The target was bacterial enolase-phosphatase E1.

Target sequence: MGIRAIVVDTAGTTTDLTFIQDVLFPYSVKALPDFLAQNQHNVLVENCICDTRDIALEPDADLNRVTEILQQWVREDRKATPLKTLQGLIWKQGYAHDEFKGHIFPDFIEAVKRFSAQNLRIYSFSSGSVDAQKLLFSHSDGGDLTEMFNGHFDTRTGNKLDKQAYCNILNTISLSPKQVLFVSDVIEELKAADAAGMMTCQMVRDSKQRTGDFRTINSFDKLVIE

Starting binder sequence: DDDDDDDEDESEEEELDRRFFRRLFRLWREERRERRRRGDDDDDDDDSVLRLLLFLLNNEDEFTPEEIRHGRRYFAEILEIYAFANFFWDN

Predicted structure:
């Protein structure tokens, strides 16, 4: 009984984490002034501006001041709903305009083509929503990869640290656990998948990354399925 | 010019979305101000999109069925946007 499906984590496994800190966050800080000026009458953006004033306790803040508050919240790593919502809109627009490259590792781009040619089923499982995952995979350096995926899972399926999420994936794809390989850089996710009976492999992208008792690879080109 | 139907559909959906969100956000801000008066300190709001959804479900009688139907699609998009951004914040 051989592997028939591969489920991949995204951040740190298929998606380069340095891209987040080095490209996405700086892009959002740079884009905020023009984005707010151009979109301030959109009702969702209007609400984010109002929420920023409320959270900051600056009810009279003009648009420039709201922009400064949001930019400072990025620097402070402050998790505020209006900031996250605005960043999501900004990044979605940036992807739509093809402003981002290099966020998907080239070895995964080549591996997904190989796995598809072998008629293996390919899925992703991420804390990011299914539509967010599709956005990321559709704007890769290798073009639109979403056609090679059989599906995407997010936290509606369950917590990535909980065995039940992986049981739910198995039920959805209707395969035996030993036919499904889960690839992730996070040891605790691998433990949860292993507890559900899946085959496991740890992706190790960073030499400082701690490894567990799982098979390891440092590139998808090392992942050969017969 | 035969594609004028697309503009009409966008305008109608946009108006329903605007009406839905303005009412929802007004009620939500009133609720948040009330929590602040009680001394509840959740202004850091990591889970505020889920709380907003639960608030909507607990206040459905403030909205028409038509508004709720159209708002559900747009609210799913807000949840997607927030989850997309949150992915980058949690990693």
């Amino acid at each position: 009984m051989g592997i028939r499906a591969i489920v991949v984590d995204t951040a740190g496994t298929t998606t380069d984490l340095t891209f987040i800190q080095d490209v996405l966050f700086p892009y959002s800080v740079k884009a905020l002034p023009d984005f707010l000026a151009q979109n301030q009458h959109n009702v969702l953006v209007e609400n984010c501006i109002c929420d920023t004033r409320d959270i900051a306790l600056e009810p009279d803040a003009d648009l420039n001041r709201v922009t400064e508050i949001l930019q400072q919240w990025v620097r402070e790593d402050r998790k505020a709903t209006p900031l996250k919502t605005l960043q999501g809109l900004i990044w979605k627009q940036g992807y739509a305009h093809d402003e981002f490259k290099g966020h998907i590792f080239p070895d995964f781009i080549e591996a997904v083509k190989r796995f598809s040619a072998q008629n293996l089923r390919i899925y992703s499982f991420s804390s990011g929503s299914v539509d967010a995952q599709k956005l990321l995979f559709s704007h890769s350096d290798g073009g639109d990869l979403t056609e090679m995926f059989n599906g995407h899972f997010d936290t509606r399926t369950g917590n990535k640290l909980d065995k039940q999420a992986y049981c739910n994936i198995l039920n959805t794809i209707s395969l035996s656990p030993k036919q499904v390989l889960f690839v992730s850089d996070v040891i605790e996710e691998l433990k949860a998948a292993d507890a559900a009976g899946m085959m496991t492999c740890q992706m190790v992208r960073d030499s400082k990354q701690r490894t567990g008792d799982f098979r390891t690879i440092n590139s998808f080109d090392k992942l050969v399925i017969e | 010019d035969d594609d004028d139907d697309d503009d009409e559909d966008e305008s109608e959906e946009e108006e329903l979305d605007r009406r839905f969100f303005r009412r929802l956000f007004r009620l939500w801000r009133e609720e948040r101000r009330e929590r602040r008066r009680r001394g509840d300190d959740d202004d850091d709001d990591d889970d505020s999109v889920l709380r907003l959804l639960l608030f909507l479900l607990n206040n459905e009688d403030e909205f028409t069925p038509e508004e709720i139907r159209h708002g559900r699609r747009y609210f799913a998009e807000i949840l997607e946007i927030y989850a997309f951004a949150n992915f980058f914040w949690d990693n």

All structures, and all judgments of whether a change strengthened, weakened or preserved binding, were computed rather than measured.

## Variant 1: N91S

The predicted verdict on N91S was neutral, and the starting design remained the baseline. At the binder's C-terminus, N91 had rested against target A11, whereas the shorter serine only grazed target L17 and I20. The asparagine's contact apparently contributed little.

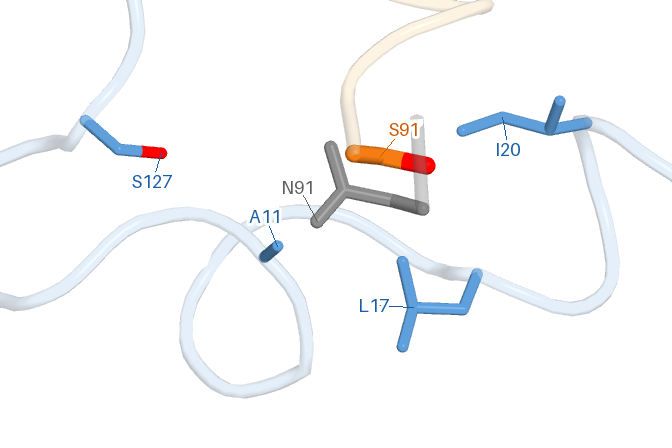
N91S with target A11, L17, I20 and S127, showing the old side chain in gray, the new one in orange and target residues in blue. The close-ups each come from a single predicted structure, whose polar contacts are dashed; the text goes by what most predictions agree on, which may be fewer bonds.

## Variant 2: F84Y

With F84Y in place, the binder was predicted to bind far worse, and the replacement was dropped. In binder helix 3, F84 had nestled among target G88, W91, Y95, A132 and L135. The variant could not be placed reliably on the target. Tyrosine adds only a hydroxyl, so this largely nonpolar pocket probably lacked either room or a hydrogen-bonding partner for it.

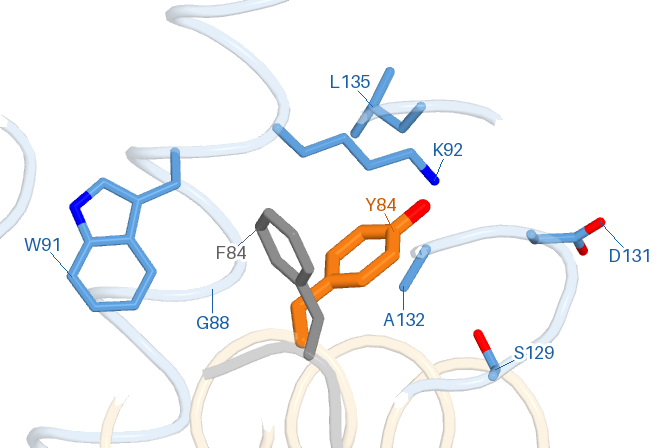
F84Y near target G88, W91, K92, A132 and L135.

## Variant 3: E80A and N91Q

Incorporating E80A and N91Q raised the predicted affinity, and this variant became the baseline. In helix 3, alanine gave up the salt bridge from E80 to target K92 and the hydrogen bond to target S129. The longer Q91 lay against target L17 and I20 instead of A11, and binder D45 gained contact with target K79. Better terminal packing may have helped, as may sparing a charge the cost of shedding water, but the replacements were not tested separately.

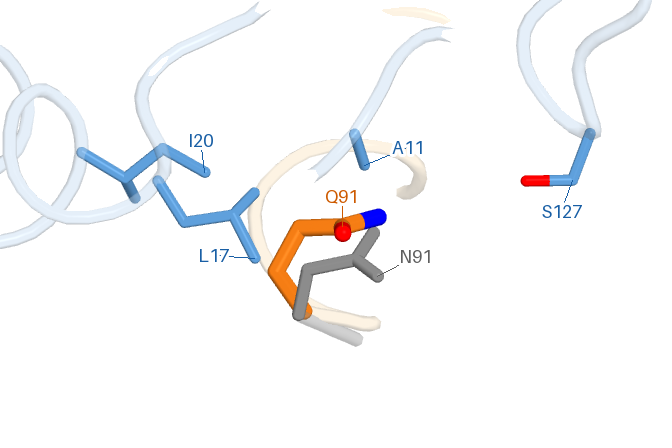
N91Q with target A11, L17, I20 and S127.

## Variant 4: D7L

D7L yielded a binder predicted to match the baseline and was not kept. Neither side chain at this position in the binder's acidic N-terminal loop made lasting contact with the target, which probably explained the indifference.

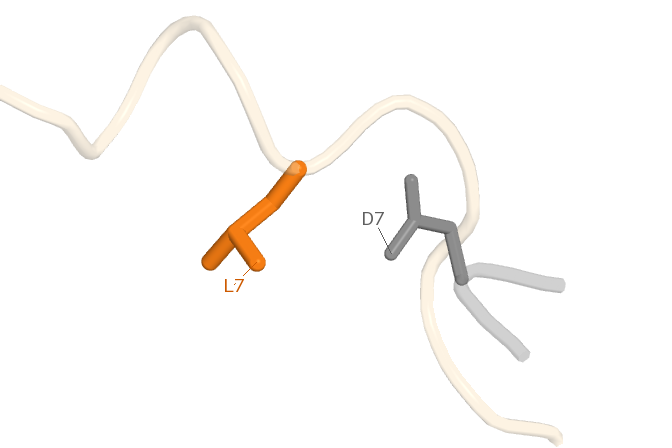
D7L, with the old binder laid onto the new pose and no target residue close enough to draw.

## Variant 5: R32K, F84Y and F87I

With R32K, F84Y and F87I, predicted affinity fell sharply, and the baseline stood. No dependable complex emerged. R32, in binder helix 1, had paired with target D51 and D54, while F87, in helix 3, had leaned on target G128. Because F84Y alone had caused a large loss, the result said little about the other replacements.

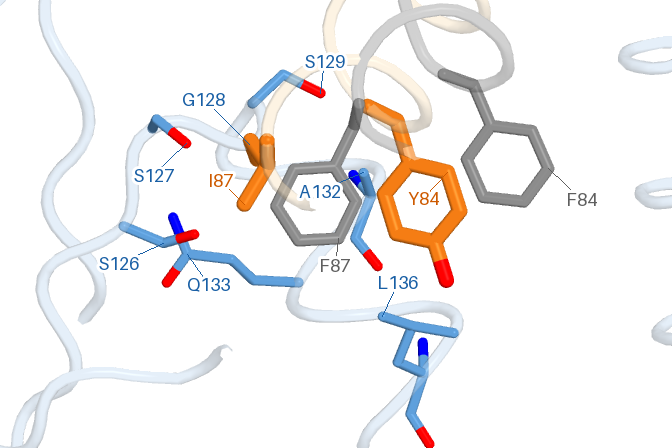
F84Y and F87I, laid onto the earlier design's pose, near target S127, G128, S129, A132 and L136.

## Variant 6: D44A, F84L and F87Q

With D44A, F84L and F87Q, the modelled grip was far weaker, and the variant was discarded. Its position on the target was uncertain. Binder loop residue D44 had no stable contact in the baseline, so suspicion fell on the lost aromatic rings. Leucine may have underfilled the pocket by target W91 and Y95, and glutamine may have covered target G128 poorly.

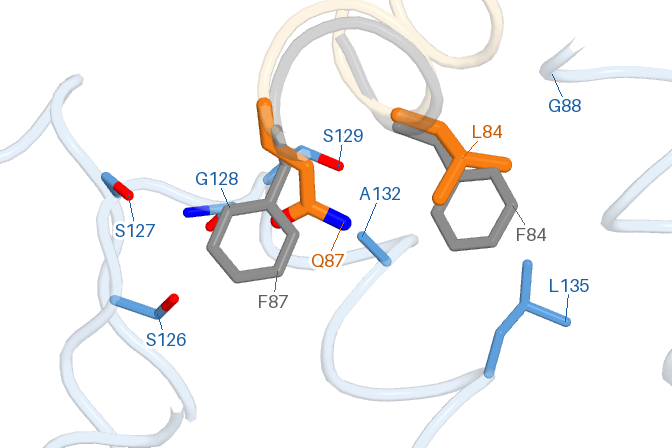
F84L and F87Q near target G88, S127, G128, A132 and L135.

## Variant 7: R22W, R36S and A85V

The predicted verdict on R22W, R36S and A85V was a large loss, leaving the baseline unchanged. No credible binding arrangement was found. The helix 1 arginines had formed salt bridges with target E46 and D54, which neither new residue could supply. Binder A85 had sat against target K84 and W91, where a branched valine may have been crowded.

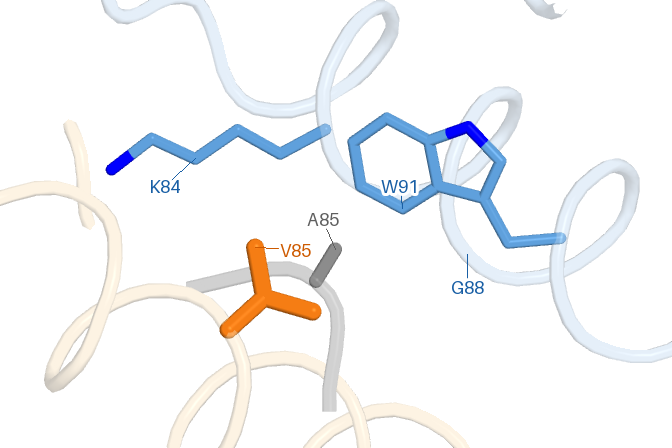
A85V, laid onto the earlier design's pose, with target K84, G88 and W91.

## Variant 8: Y74V, A85I and W89I

With Y74V, A85I and W89I in helix 3, the binder was expected to bind worse, and none was retained. Binder W89 had spread across target F25, D77, R78, K79, L83 and K84 and hydrogen-bonded to target Q87. Isoleucine there merely brushed target I20 and Q21.

The binder shifted: I85 met target I20, L24 and W91, while binder R29 and R36 lost their salt bridges. Position 74 stayed marginal. Losing the broad indole and enlarging position 85 could each have unseated the helix.

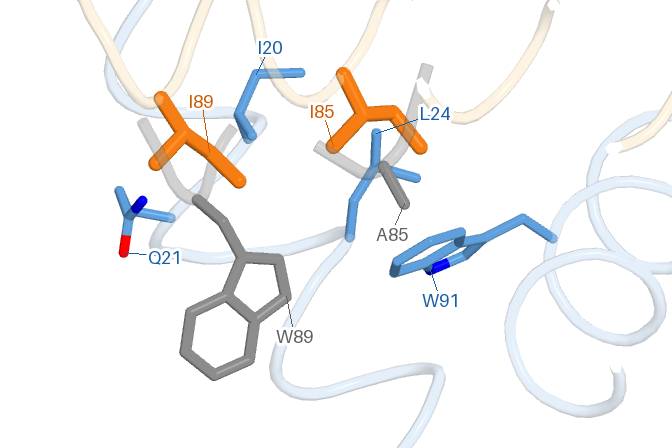
W89I and A85I with target I20, Q21, L24 and W91, with the old binder laid onto the new pose.

## Variant 9: S48W

Incorporating S48W greatly boosted predicted affinity and established a new baseline. In binder helix 2, serine had scarcely reached target T81, whereas tryptophan packed against it. Binder F25 also gained contact with target V43 and L44. Salt bridges were reshuffled, with binder R36 gaining target D51, R29 losing it, and R32 losing target D54. The large ring plausibly filled open space and helped seat neighbouring helix 1.

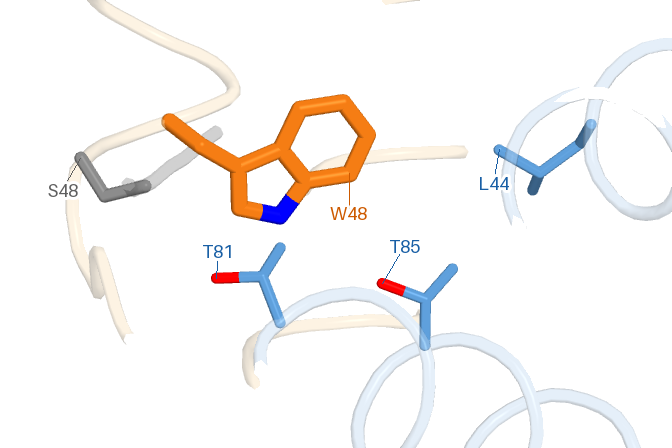
S48W with target L44, T81 and T85.

## Variant 10: W48F and Q91N

W48F and Q91N yielded a much looser binder in the prediction and were set aside. Binder F48 still met target T81, and N91 touched target A11 and L17 but not I20. Binder D43 lost a backbone hydrogen bond to target T81, I78 left target L44, and R36 lost its bridge to target D51. The smaller ring may have supported the surrounding interface less well, though the shorter terminal side chain could have shared the blame.

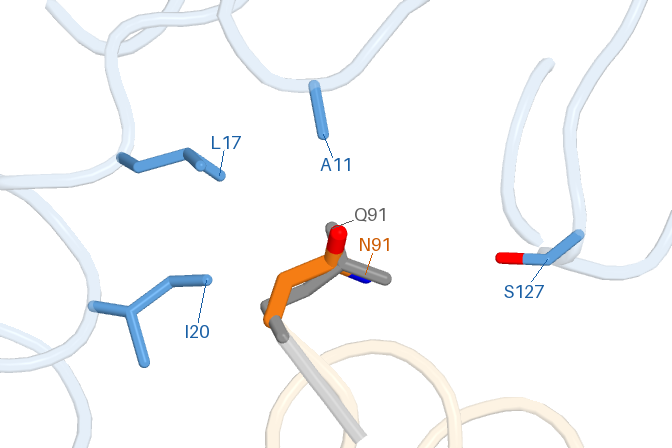
Q91N with target A11, L17, I20 and S127.

## Variant 11: R32Q, D43E and D45N

With R32Q, D43E and D45N, predicted affinity stayed about level, so the baseline was retained. Binder Q32 lost the salt bridge to target D51, suggesting that it was dispensable. In the binder's acidic loop, E43 preserved the contact with target I55 and the bridge to target R78. Both loop positions kept their hydrogen bonds to target T81, which used the binder's backbone and could therefore survive a change of side chain.

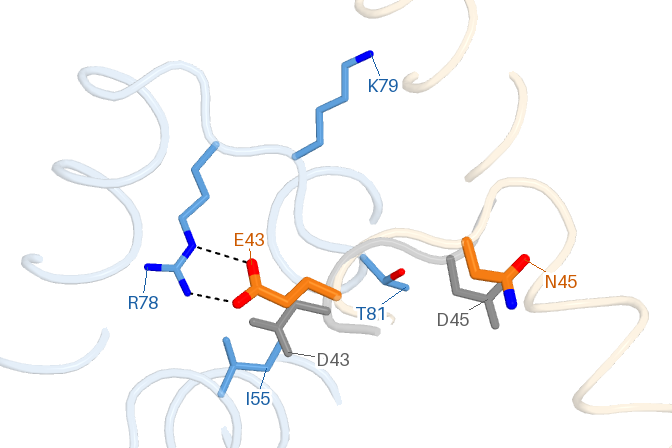
D43E and D45N with target I55, R78, K79 and T81.

## Variant 12: I78M, A85G and F88L

With I78M, A85G and F88L, the computed grip was far poorer, and the variant was rejected. All thinned the packing of helix 3. M78 lost target L44, G85 lost target W91, and L88 kept W91 but no longer reached target I20 or L24. Glycine may also have destabilized the helix, although the individual costs were unresolved.

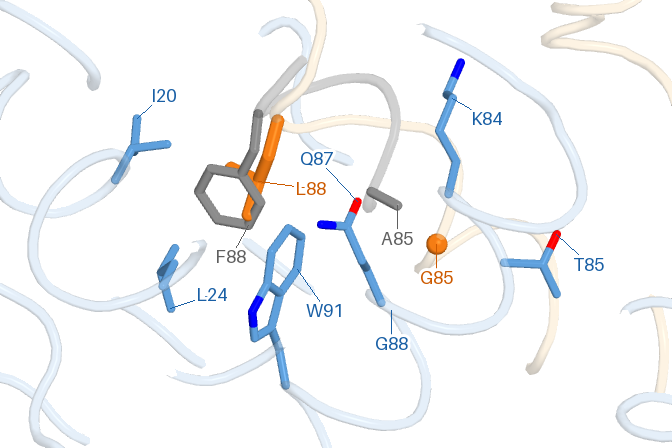
F88L and A85G near target I20, L24, K84, G88 and W91.

## Variant 13: R22Y, R29Q and Y82H

The predicted verdict on R22Y, R29Q and Y82H was a heavy loss, and the baseline held. Binder Y22 lost target V43 and the bridge to E46. Q29 traded target N47 and C50 for a hydrogen bond to D54. In helix 3, H82 gained a hydrogen bond to target T85 but left T81. The new bonds apparently could not make up for lost packing and reduced positive charge facing an acidic target helix.

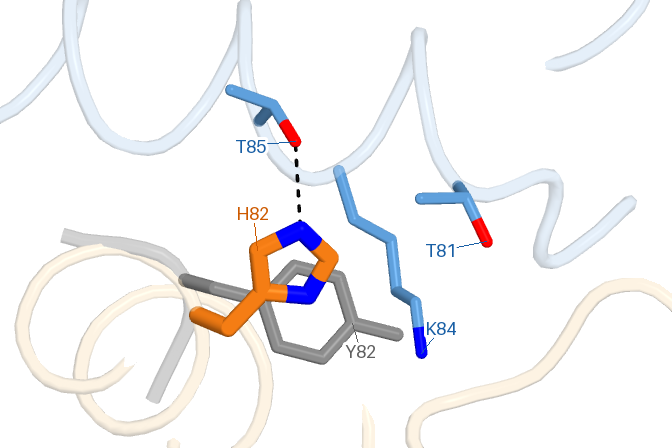
Y82H with target T81, K84 and T85.

## Variant 14: R29D and D43E

With R29D and D43E in place, binding was predicted to be far worse, and neither was adopted. The complex could not be modelled with confidence. D43E had been tolerated in variant 11, making R29D the likelier cause. It removed the arginine's contacts with target N47 and C50 and put a negative charge near target D51 and D54.

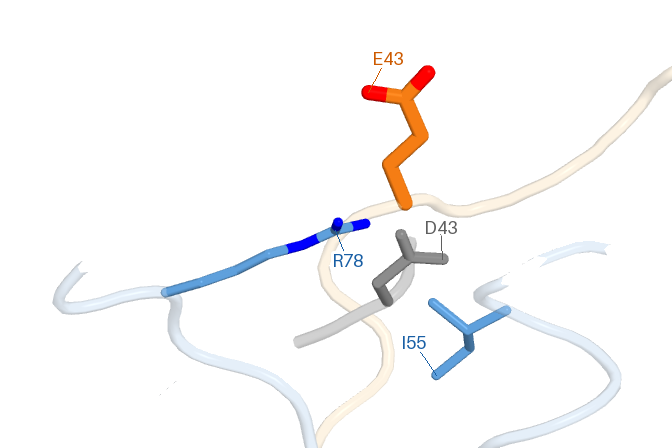
D43E, laid onto the earlier design's pose, with target I55 and R78.

## Variant 15: R32F and I81K

Incorporating R32F and I81K steeply reduced predicted affinity, so the baseline stayed. No reliable pose resulted. Losing the bridge from binder R32 had been tolerated in variant 11, though a phenyl ring there might have brought its own penalty. I81K was more suspect, because it placed a charge where binder I81 had packed against target G88 and L89, near the positive K92.

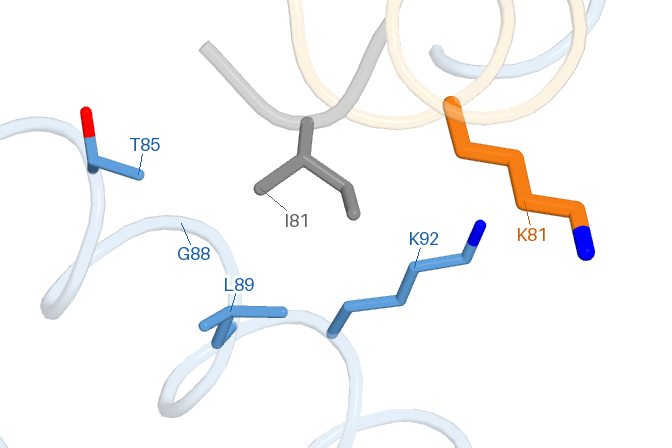
I81K, laid onto the earlier design's pose, with target T85, G88, L89 and K92.

## Variant 16: D46W and F84D

D46W and F84D yielded a far looser modelled complex and were abandoned. In the binder's loop, W46 lost the salt bridge to target K84. Binder D84 hydrogen-bonded to target S129 but left the pocket by W91, Y95 and L135 unfilled. As with tyrosine and leucine, the loss was consistent with a pocket suited to phenylalanine, though D46W may have contributed.

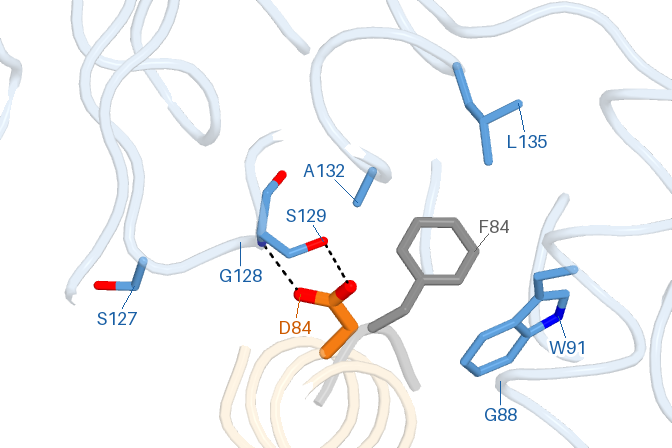
F84D near target W91, S129, A132 and L135.

## Variant 17: R69E, L79D and F87W

With R69E, L79D and F87W, predicted affinity rose, and all were carried forward. Binder positions 69 and 79, in helix 3, made no lasting target contact before or after. Where F87 had touched target S127 and G128, W87 hydrogen-bonded to S127 and packed against G128, A132 and L136. The indole's larger surface and NH donor offered the likeliest explanation, although indirect effects of the added negative charges could not be excluded.

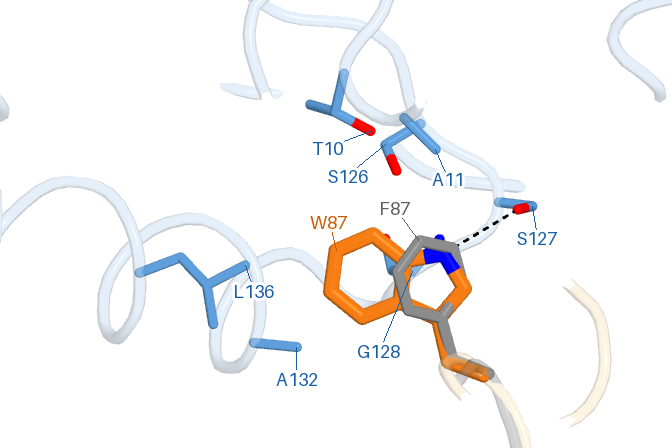
F87W with target T10, A11, S126, S127, G128, A132 and L136.

## What the predictions favored

Variant 17 was the best design overall, predicted to bind far better than the start. It carried S48W, R69E, L79D, E80A, F87W and N91Q.

Final binder sequence: DDDDDDDEDESEEEELDRRFFRRLFRLWREERRERRRRGDDDDDDDDWVLRLLLFLLNNEDEFTPEEIEHGRRYFAEIDAIYAFANWFWDQ

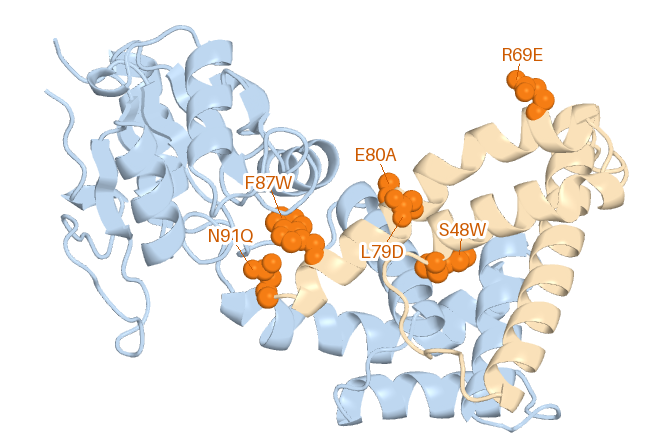
The final complex, with the target in pale blue, the binder in pale orange and side chains differing from the start as orange spheres.

The predictions favored an aromatic face on binder helix 3: F84 in the pocket by target W91 and Y95, W87 by target S127 and G128, F88 against target I20 and L24, and W89 by target K84 and Q87. Between these, small A85 and nonpolar I81 appeared to suit the close approach to the target. Binder W48 over target T81 gave the only gain traced to a single replacement, while Q91 reached target L17 and I20.

Around this core, the predictions favored binder arginines, notably R22 and R29, along the target's acidic helix from E46 to D54, and acidic binder loop residues facing target R78 and K84. They argued against even an added hydroxyl at binder position 84. Less certainly, since these changes came in combinations, they disfavored shrinking the aromatic anchors, altering A85, putting a charge at 81 or reversing the charge at 29.